Researcher: The binder covers a mostly helical surface of an Enterococcus HTH hxlR-type domain-containing protein, along with neighbouring strand and loop residues.

The target is: MSFSEEKVKVLNSASYAISLIDGKWKIRIICLLSDGKALRYSELKKKLPDISDRSLSKVLKEMCVDQLLERKQFEYVPPIVQYRISRAGKKILPILYQLGQWTDELEDYDWKQRAADSSIDY

The starting minibinder is: GLTKKEMKNKLAAKYIALKKAQIEYEFSGIDDPELKKALADARKKVFDFAVYIMELPEPEDAEMSDEDNKKYEELAAETKKALKALKAAQ

The predicted pose of the binder on its target:
Amino acid sequence: MSFSEEKVKVLNSASYAISLIDGKWKIRIICLLSDGKALRYSELKKKLPDISDRSLSKVLKEMCVDQLLERKQFEYVPPIVQYRISRAGKKILPILYQLGQWTDELEDYDWKQRAADSSIDY
Amino acid sequence: GLTKKEMKNKLAAKYIALKKAQIEYEFSGIDDPELKKALADARKKVFDFAVYIMELPEPEDAEMSDEDNKKYEELAAETKKALKALKAAQ
């Protein structure tokens, strides 16, 4: 595989990875579940007061099918359903941290260098 | 037949493969609306069935009904056909 072909493959994989966590809610839910503690639907809803029930239900289903979260139902009366970050889901946490670090570095970009280099088009 | 856990895991794998196939299609430059639709239809059907299985009250080691196994086999064949068509188009 040539250098060019390998680079395209890596970018396709990154696009897929981003698609797993894109949107307004998925990274926030990962953060809420990052310590590995299981939370009920109502607990997640309280921590995300701006989400609708339809959106929260949809996002949780998507994250479970993508194997980022695990859903467990306990046979109480009434039944209790909890969500927990999966082992696979936990592996994204250091990656998210590095993304945050990368954007912090962008904010530190030297504006003086940008002003001196008239060839850069922003 | 498959257990609930086995069927959930196999459906998740198919859904992942179909999401990756969508990205491959978008980056490939292929202009084949029938293929695009087949990939999207398979993905939606697999997702909907995976949610159905996940939400069943049965324990993880419960064997799935004949009807559920038949539906799974139908979706597996549809997924295989769509992914094979994408590979052939590249």

Modeller: Binder helix 1 runs from target V65 and Q67 across Y16 toward N12, while helix 2 covers target K61 through V65 and R71. All structures and outcomes here are computed predictions of the interface, not measurements.

Researcher: What does M54I do? In binder helix 2, M54 packs against target C64 and R71, with a backbone hydrogen bond to R71.

Modeller: The modelled interface improves. I54 touches both residues and adds target V65, so its branched hydrophobic side chain probably fits this patch more snugly. This becomes the parent sequence.

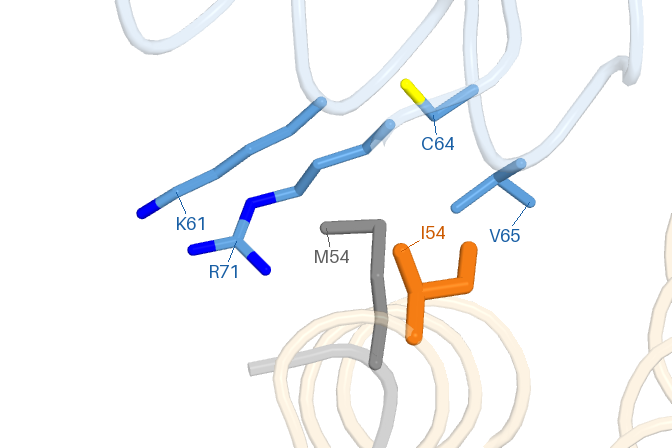
M54I beside target K61, C64, V65 and R71, with the old side chain gray, the new one orange and target residues blue. Only one of the repeated predictions is pictured each time, with dashes for its possible hydrogen bonds; only those that persist from model to model count as bonds in the text.

Researcher: And I23M with F27M, in helix 1? I23 rests on target N12, S15 and Y16, and F27 on N12.

Modeller: The pair is predicted to be neutral and is not kept. M23 retains only target Y16, and M27 has no lasting contact, suggesting that the lost packing is dispensable.

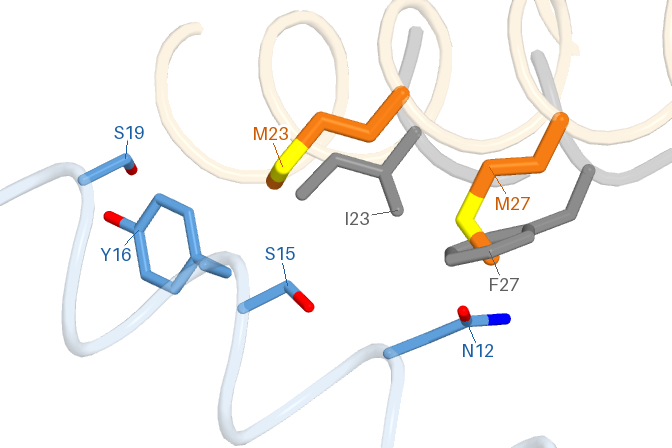
I23M and F27M with target N12, S15, Y16 and S19.

Researcher: What about I54T, where isoleucine meets target C64, V65 and R71?

Modeller: It is predicted to be strongly deleterious, and the binder cannot be placed reliably. Threonine is also branched, but smaller and polar, so this site likely needs hydrophobic bulk.

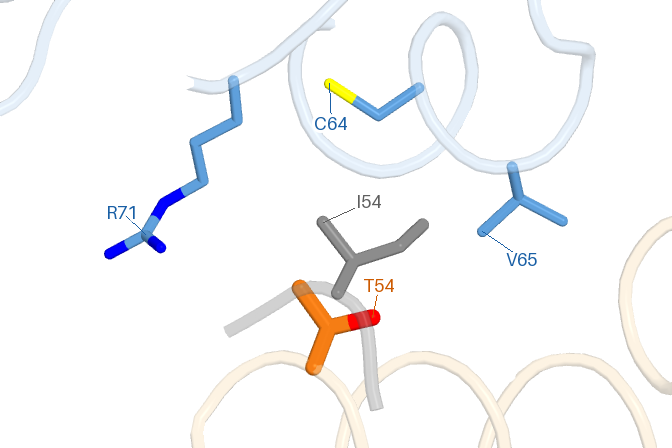
I54T with target C64, V65 and R71.

Researcher: Its neighbour E55 lies against target R71. How does E55R fare?

Modeller: The modelled interface deteriorates sharply, leaving the binder's position uncertain. A positive charge near target K61 and R71 is plausibly repelled, so the glutamate stays.

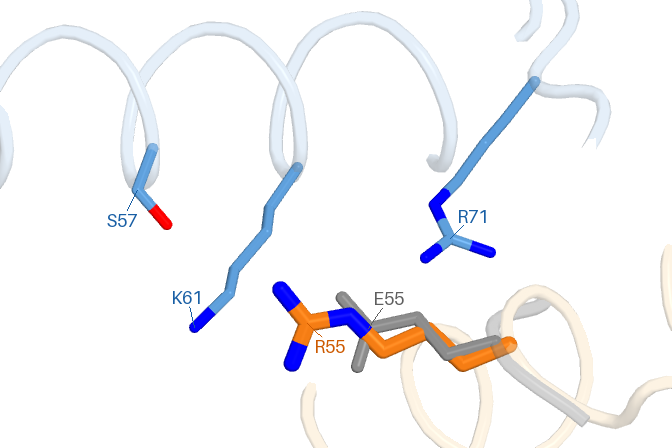
E55R with target S57, K61 and R71.

Researcher: Y15R replaces a helix 1 tyrosine that rests on target V65. What happens?

Modeller: The modelled interface holds about level. R15 still touches V65 and forms a salt bridge with target D66, while binder K19 loses its own bridge to D66 and gains a hydrogen bond to target S19. One bridge seems simply to replace another, and the parent sequence stands.

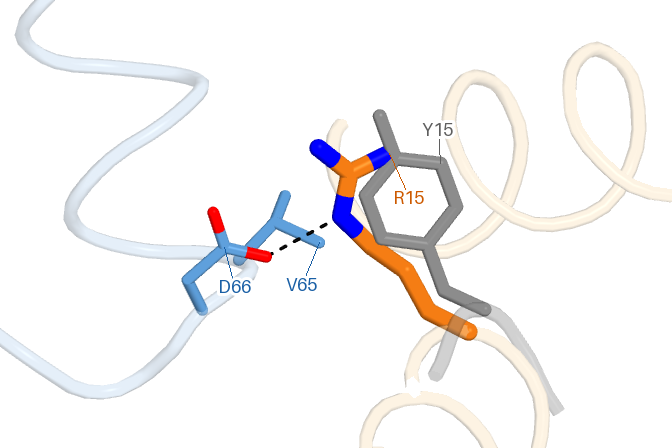
Y15R with target V65 and D66.

Researcher: How about A12S, a turn earlier, where alanine touches target Q67?

Modeller: This swap is predicted to strengthen binding and is kept. S12 preserves that contact and hydrogen bonds to the backbone of target V65, probably anchoring the helix with little added bulk.

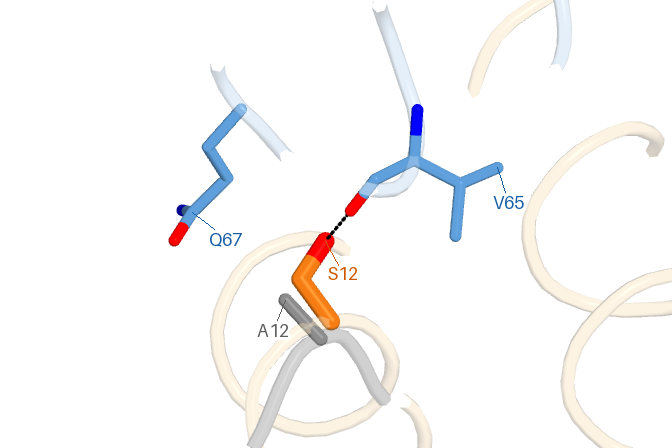
A12S with target V65 and Q67.

Researcher: What does E55D do to the glutamate lying against target R71?

Modeller: It is predicted to weaken binding greatly. D55 trades that packing for a salt bridge with target K61. Binder I54 gains a backbone hydrogen bond to R71, and binder N9 loses its hydrogen bond to target Q67. Charge alone seems insufficient at position 55; glutamate's reach and greater helix preference may also matter.

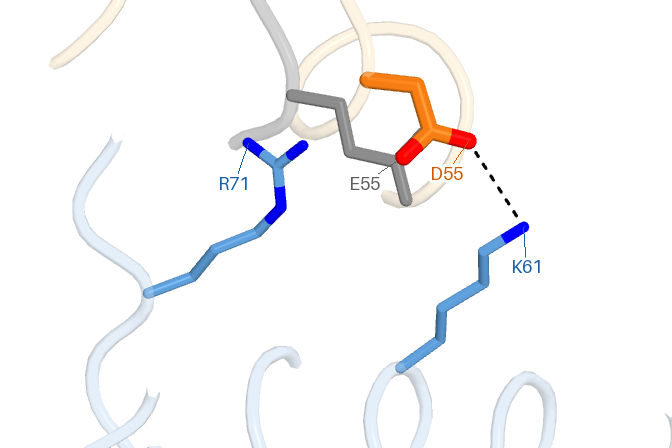
E55D with target K61 and R71.

Researcher: Consider I16P, E24D and F47W together. I16 sits on target Y16, E24 grazes N12, and F47 in helix 2 covers K61, E62 and V65.

Modeller: The candidate is predicted to be highly deleterious, with no dependable binding arrangement. Proline could disrupt helix 1 and tryptophan could crowd the target, but the effects cannot be separated.

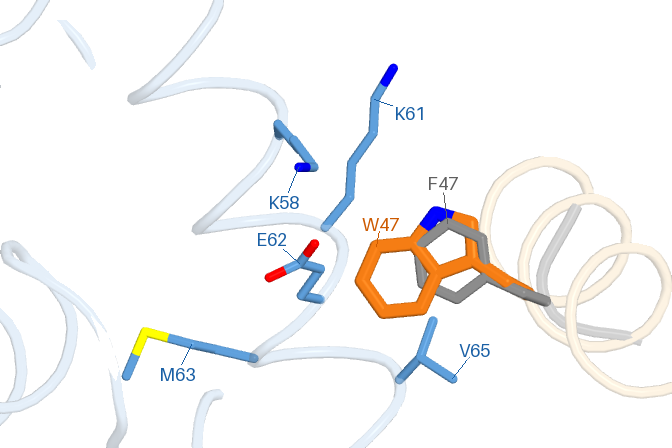
F47W with target K58, K61, E62, M63 and V65, the variant superimposed on the earlier design's pose.

Researcher: And I23G, at the isoleucine touching target N12, S15 and Y16?

Modeller: The modelled interface deteriorates severely, and the binder's placement becomes doubtful. Glycine removes the side chain and tends to loosen helices. Since methionine was tolerated in a paired swap, some hydrophobic cover for target Y16 may be what matters.

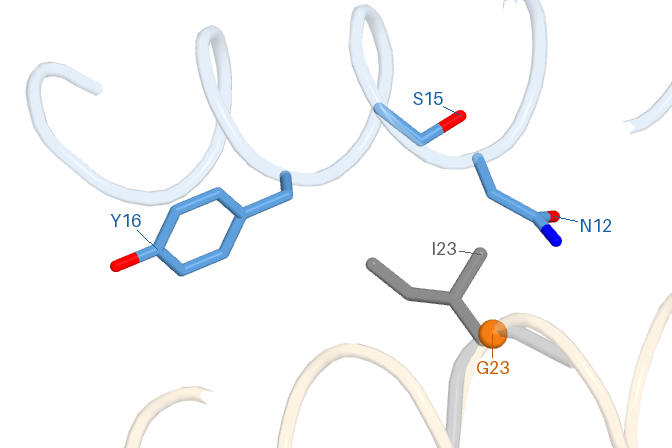
I23G with target N12, S15 and Y16, the variant overlaid on the earlier design's pose.

Researcher: What about F27N with E78L? F27 now rests on target L11, while E78 in helix 3 makes no lasting target contact.

Modeller: Together they are predicted to be beneficial, and both enter the parent sequence. N27 keeps the L11 contact and hydrogen bonds to target N12, while L78 stays off the interface. An amide may suit this polar edge, though neither swap is isolated.

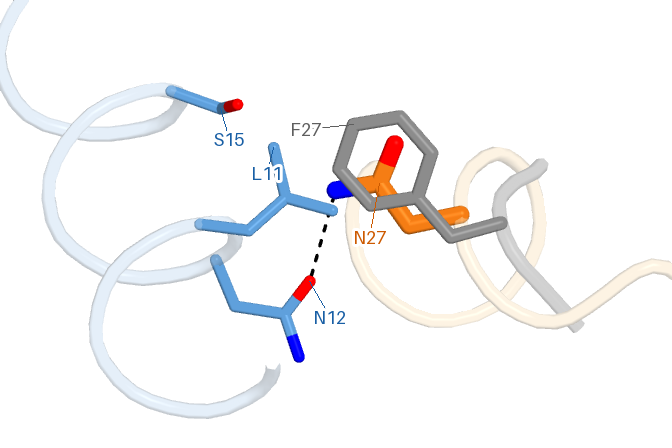
F27N with target L11, N12 and S15.

Researcher: How does E24D fare alone, given that E24 only brushes target N12?

Modeller: It is predicted to weaken binding. D24 hydrogen bonds to N12 and binder I23 gains contact there, but binder N27 loses its packing on target L11. That loss, or aspartate's poor helix preference, may outweigh the gains.

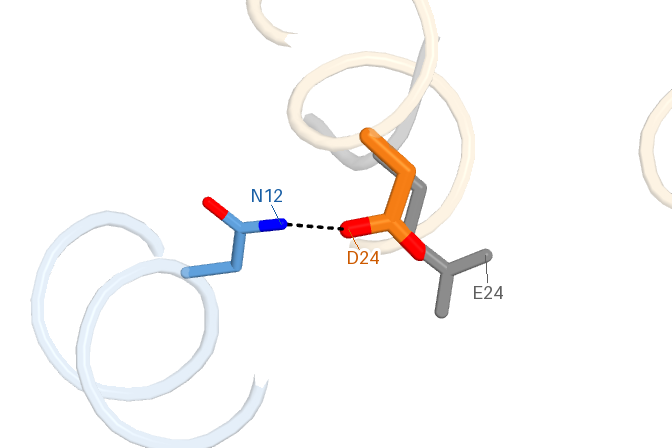
E24D with target N12.

Researcher: Take Y15I, I23E and P57L together. Y15 contacts target V65, I23 contacts S15 and Y16, and the loop residue P57 skims Q73 and E75.

Modeller: This candidate is predicted to be very deleterious, and no trustworthy placement emerges. Putting a charge against target Y16 is a plausible cause, but any of the swaps could contribute.

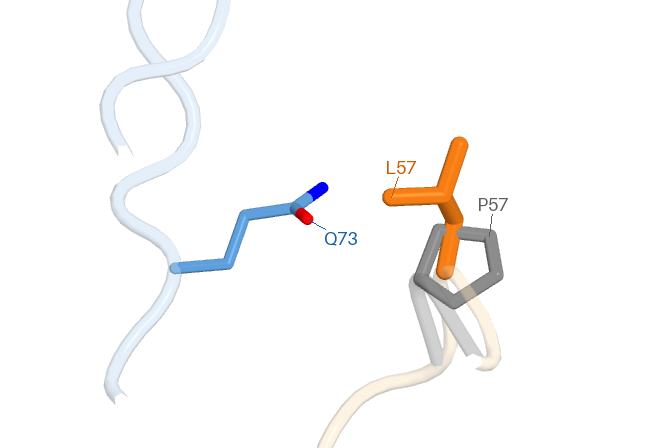
P57L with target Q73, the variant superimposed on the earlier design's pose.

Researcher: And E24A, at that glutamate brushing target N12?

Modeller: The modelled interface improves, so alanine is carried forward. A24 also just grazes N12, so contacts do not explain the gain. Alanine may stabilize the helix, which would fit aspartate's opposite result.

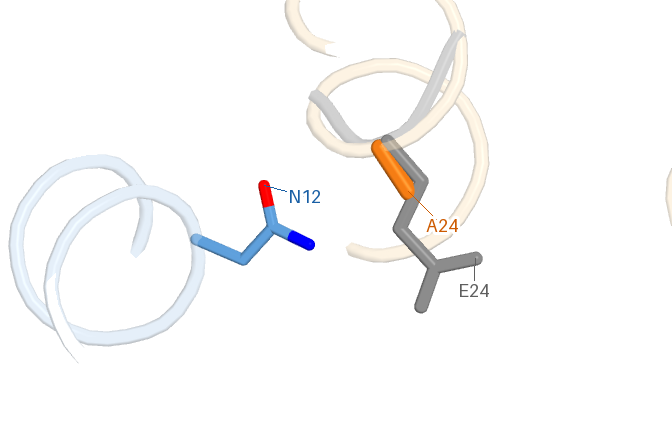
E24A with target N12.

Researcher: What do Y15H, I23F and V51W do together? Y15 touches target V65, I23 touches S15 and Y16, and V51 in helix 2 touches K61.

Modeller: They are predicted to weaken binding substantially. Each keeps its contacts: H15 adds a hydrogen bond to target D66, F23 adds S19, and W51 adds C64, V65 and R71. However, binder I16 leaves target Y16, binder N27 loses target L11 and N12, and binder K19 approaches the like-charged target K26. The larger side chains may displace helix 1, though no single swap can be blamed.

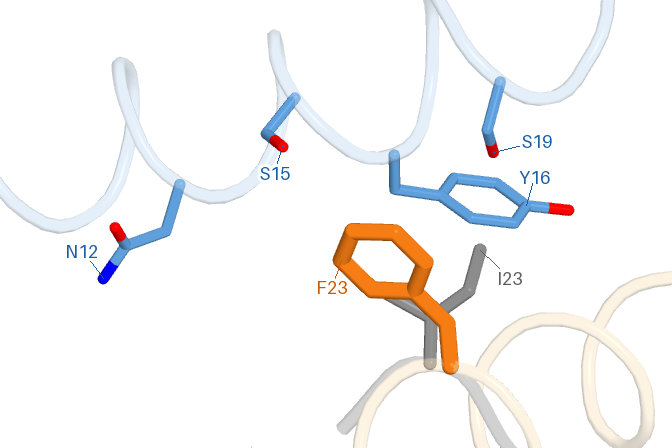
I23F with target N12, S15, Y16 and S19.

Researcher: How about I16V, where isoleucine leans on target Y16?

Modeller: It is predicted to be deleterious. V16 still touches Y16, so the cause is not obvious from contacts. The shorter side chain perhaps packs less fully, and isoleucine stays.

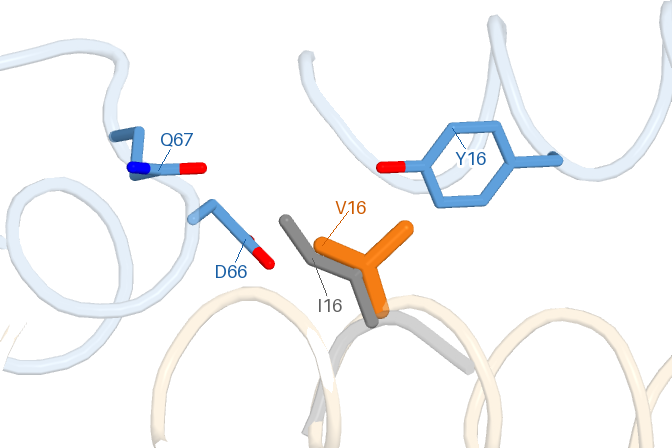
I16V with target Y16, D66 and Q67.

Researcher: What about N9D, L11A and Y25F in helix 1? N9 hydrogen bonds to target Q67, while binder L11 and Y25 have no consistent target contact.

Modeller: The candidate is predicted to strengthen binding and becomes the parent sequence. D9 merely grazes Q67, and A11 and F25 remain off the interface. Binder I16 gains packing on target D66 and Q67, and binder K19 hydrogen bonds to target S19. The helix may seat better, but the credit belongs to the group.

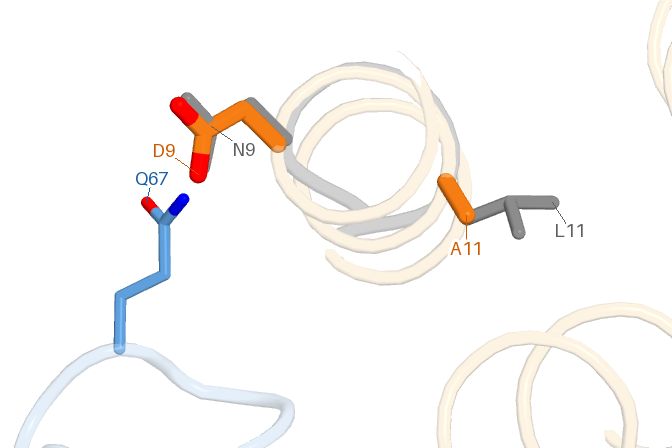
N9D and L11A with target Q67.

Researcher: And D9T, at the aspartate grazing target Q67?

Modeller: It is predicted to be neutral, so D9 stays. T9 touches Q67 just as lightly, suggesting that this position contributes little directly.

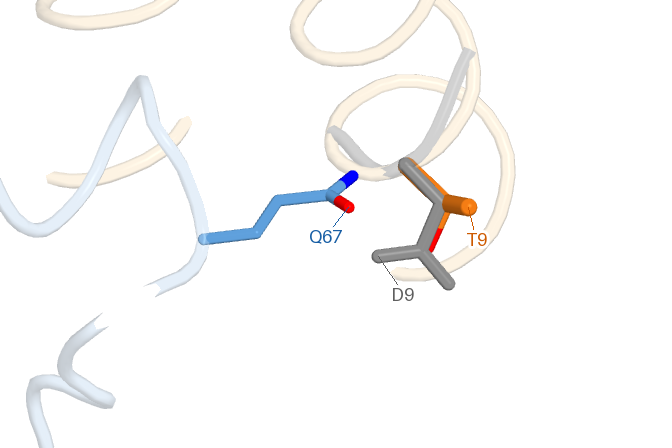
D9T with target Q67.

Researcher: Which design is best overall?

Modeller: The one carrying N9D, L11A, A12S, E24A, Y25F, F27N, M54I and E78L. Its interface is confidently modelled and predicted to be far better than the starting one.

Its sequence is: GLTKKEMKDKASAKYIALKKAQIAFENSGIDDPELKKALADARKKVFDFAVYIIELPEPEDAEMSDEDNKKYEELAALTKKALKALKAAQ

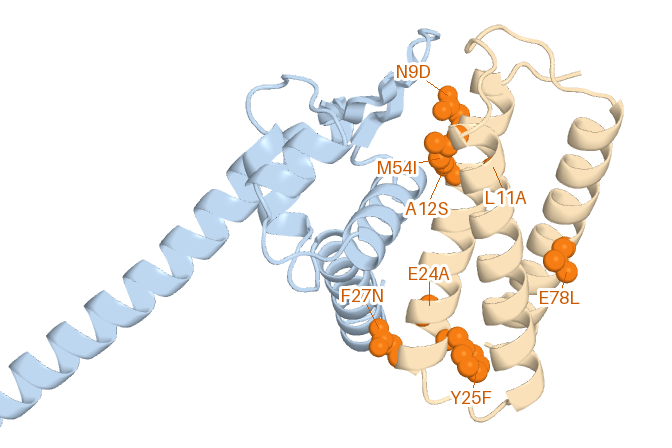
The final complex, with the target pale blue, the binder pale orange and side chains that differ from the start as orange spheres.

Researcher: What does this target want from a binder?

Modeller: The predictions favor hydrophobic packing at two sites: binder I16 and I23 against target Y16, and binder I54 against target C64, V65 and R71. Binder Y15, F47 and A50 also cover V65, V51 meets K61, and K20 flanks Y16, though their individual importance is unresolved.

Around this core, the predictions favor binder S12 for the target V65 backbone, a full-length glutamate at 55 beside target R71, and alanine at 24. The best design also pairs binder K19 with target D66 and S19, and binder N27 with target N12 and S15.

They disfavor valine at binder position 16, glycine at 23, aspartate at 24, threonine at 54, and arginine or aspartate at 55. Helical proline and bulkier aromatics are suspect, although they appear only in combined swaps. An added hydrogen bond or salt bridge is no guarantee of a predicted gain, especially when existing packing is lost.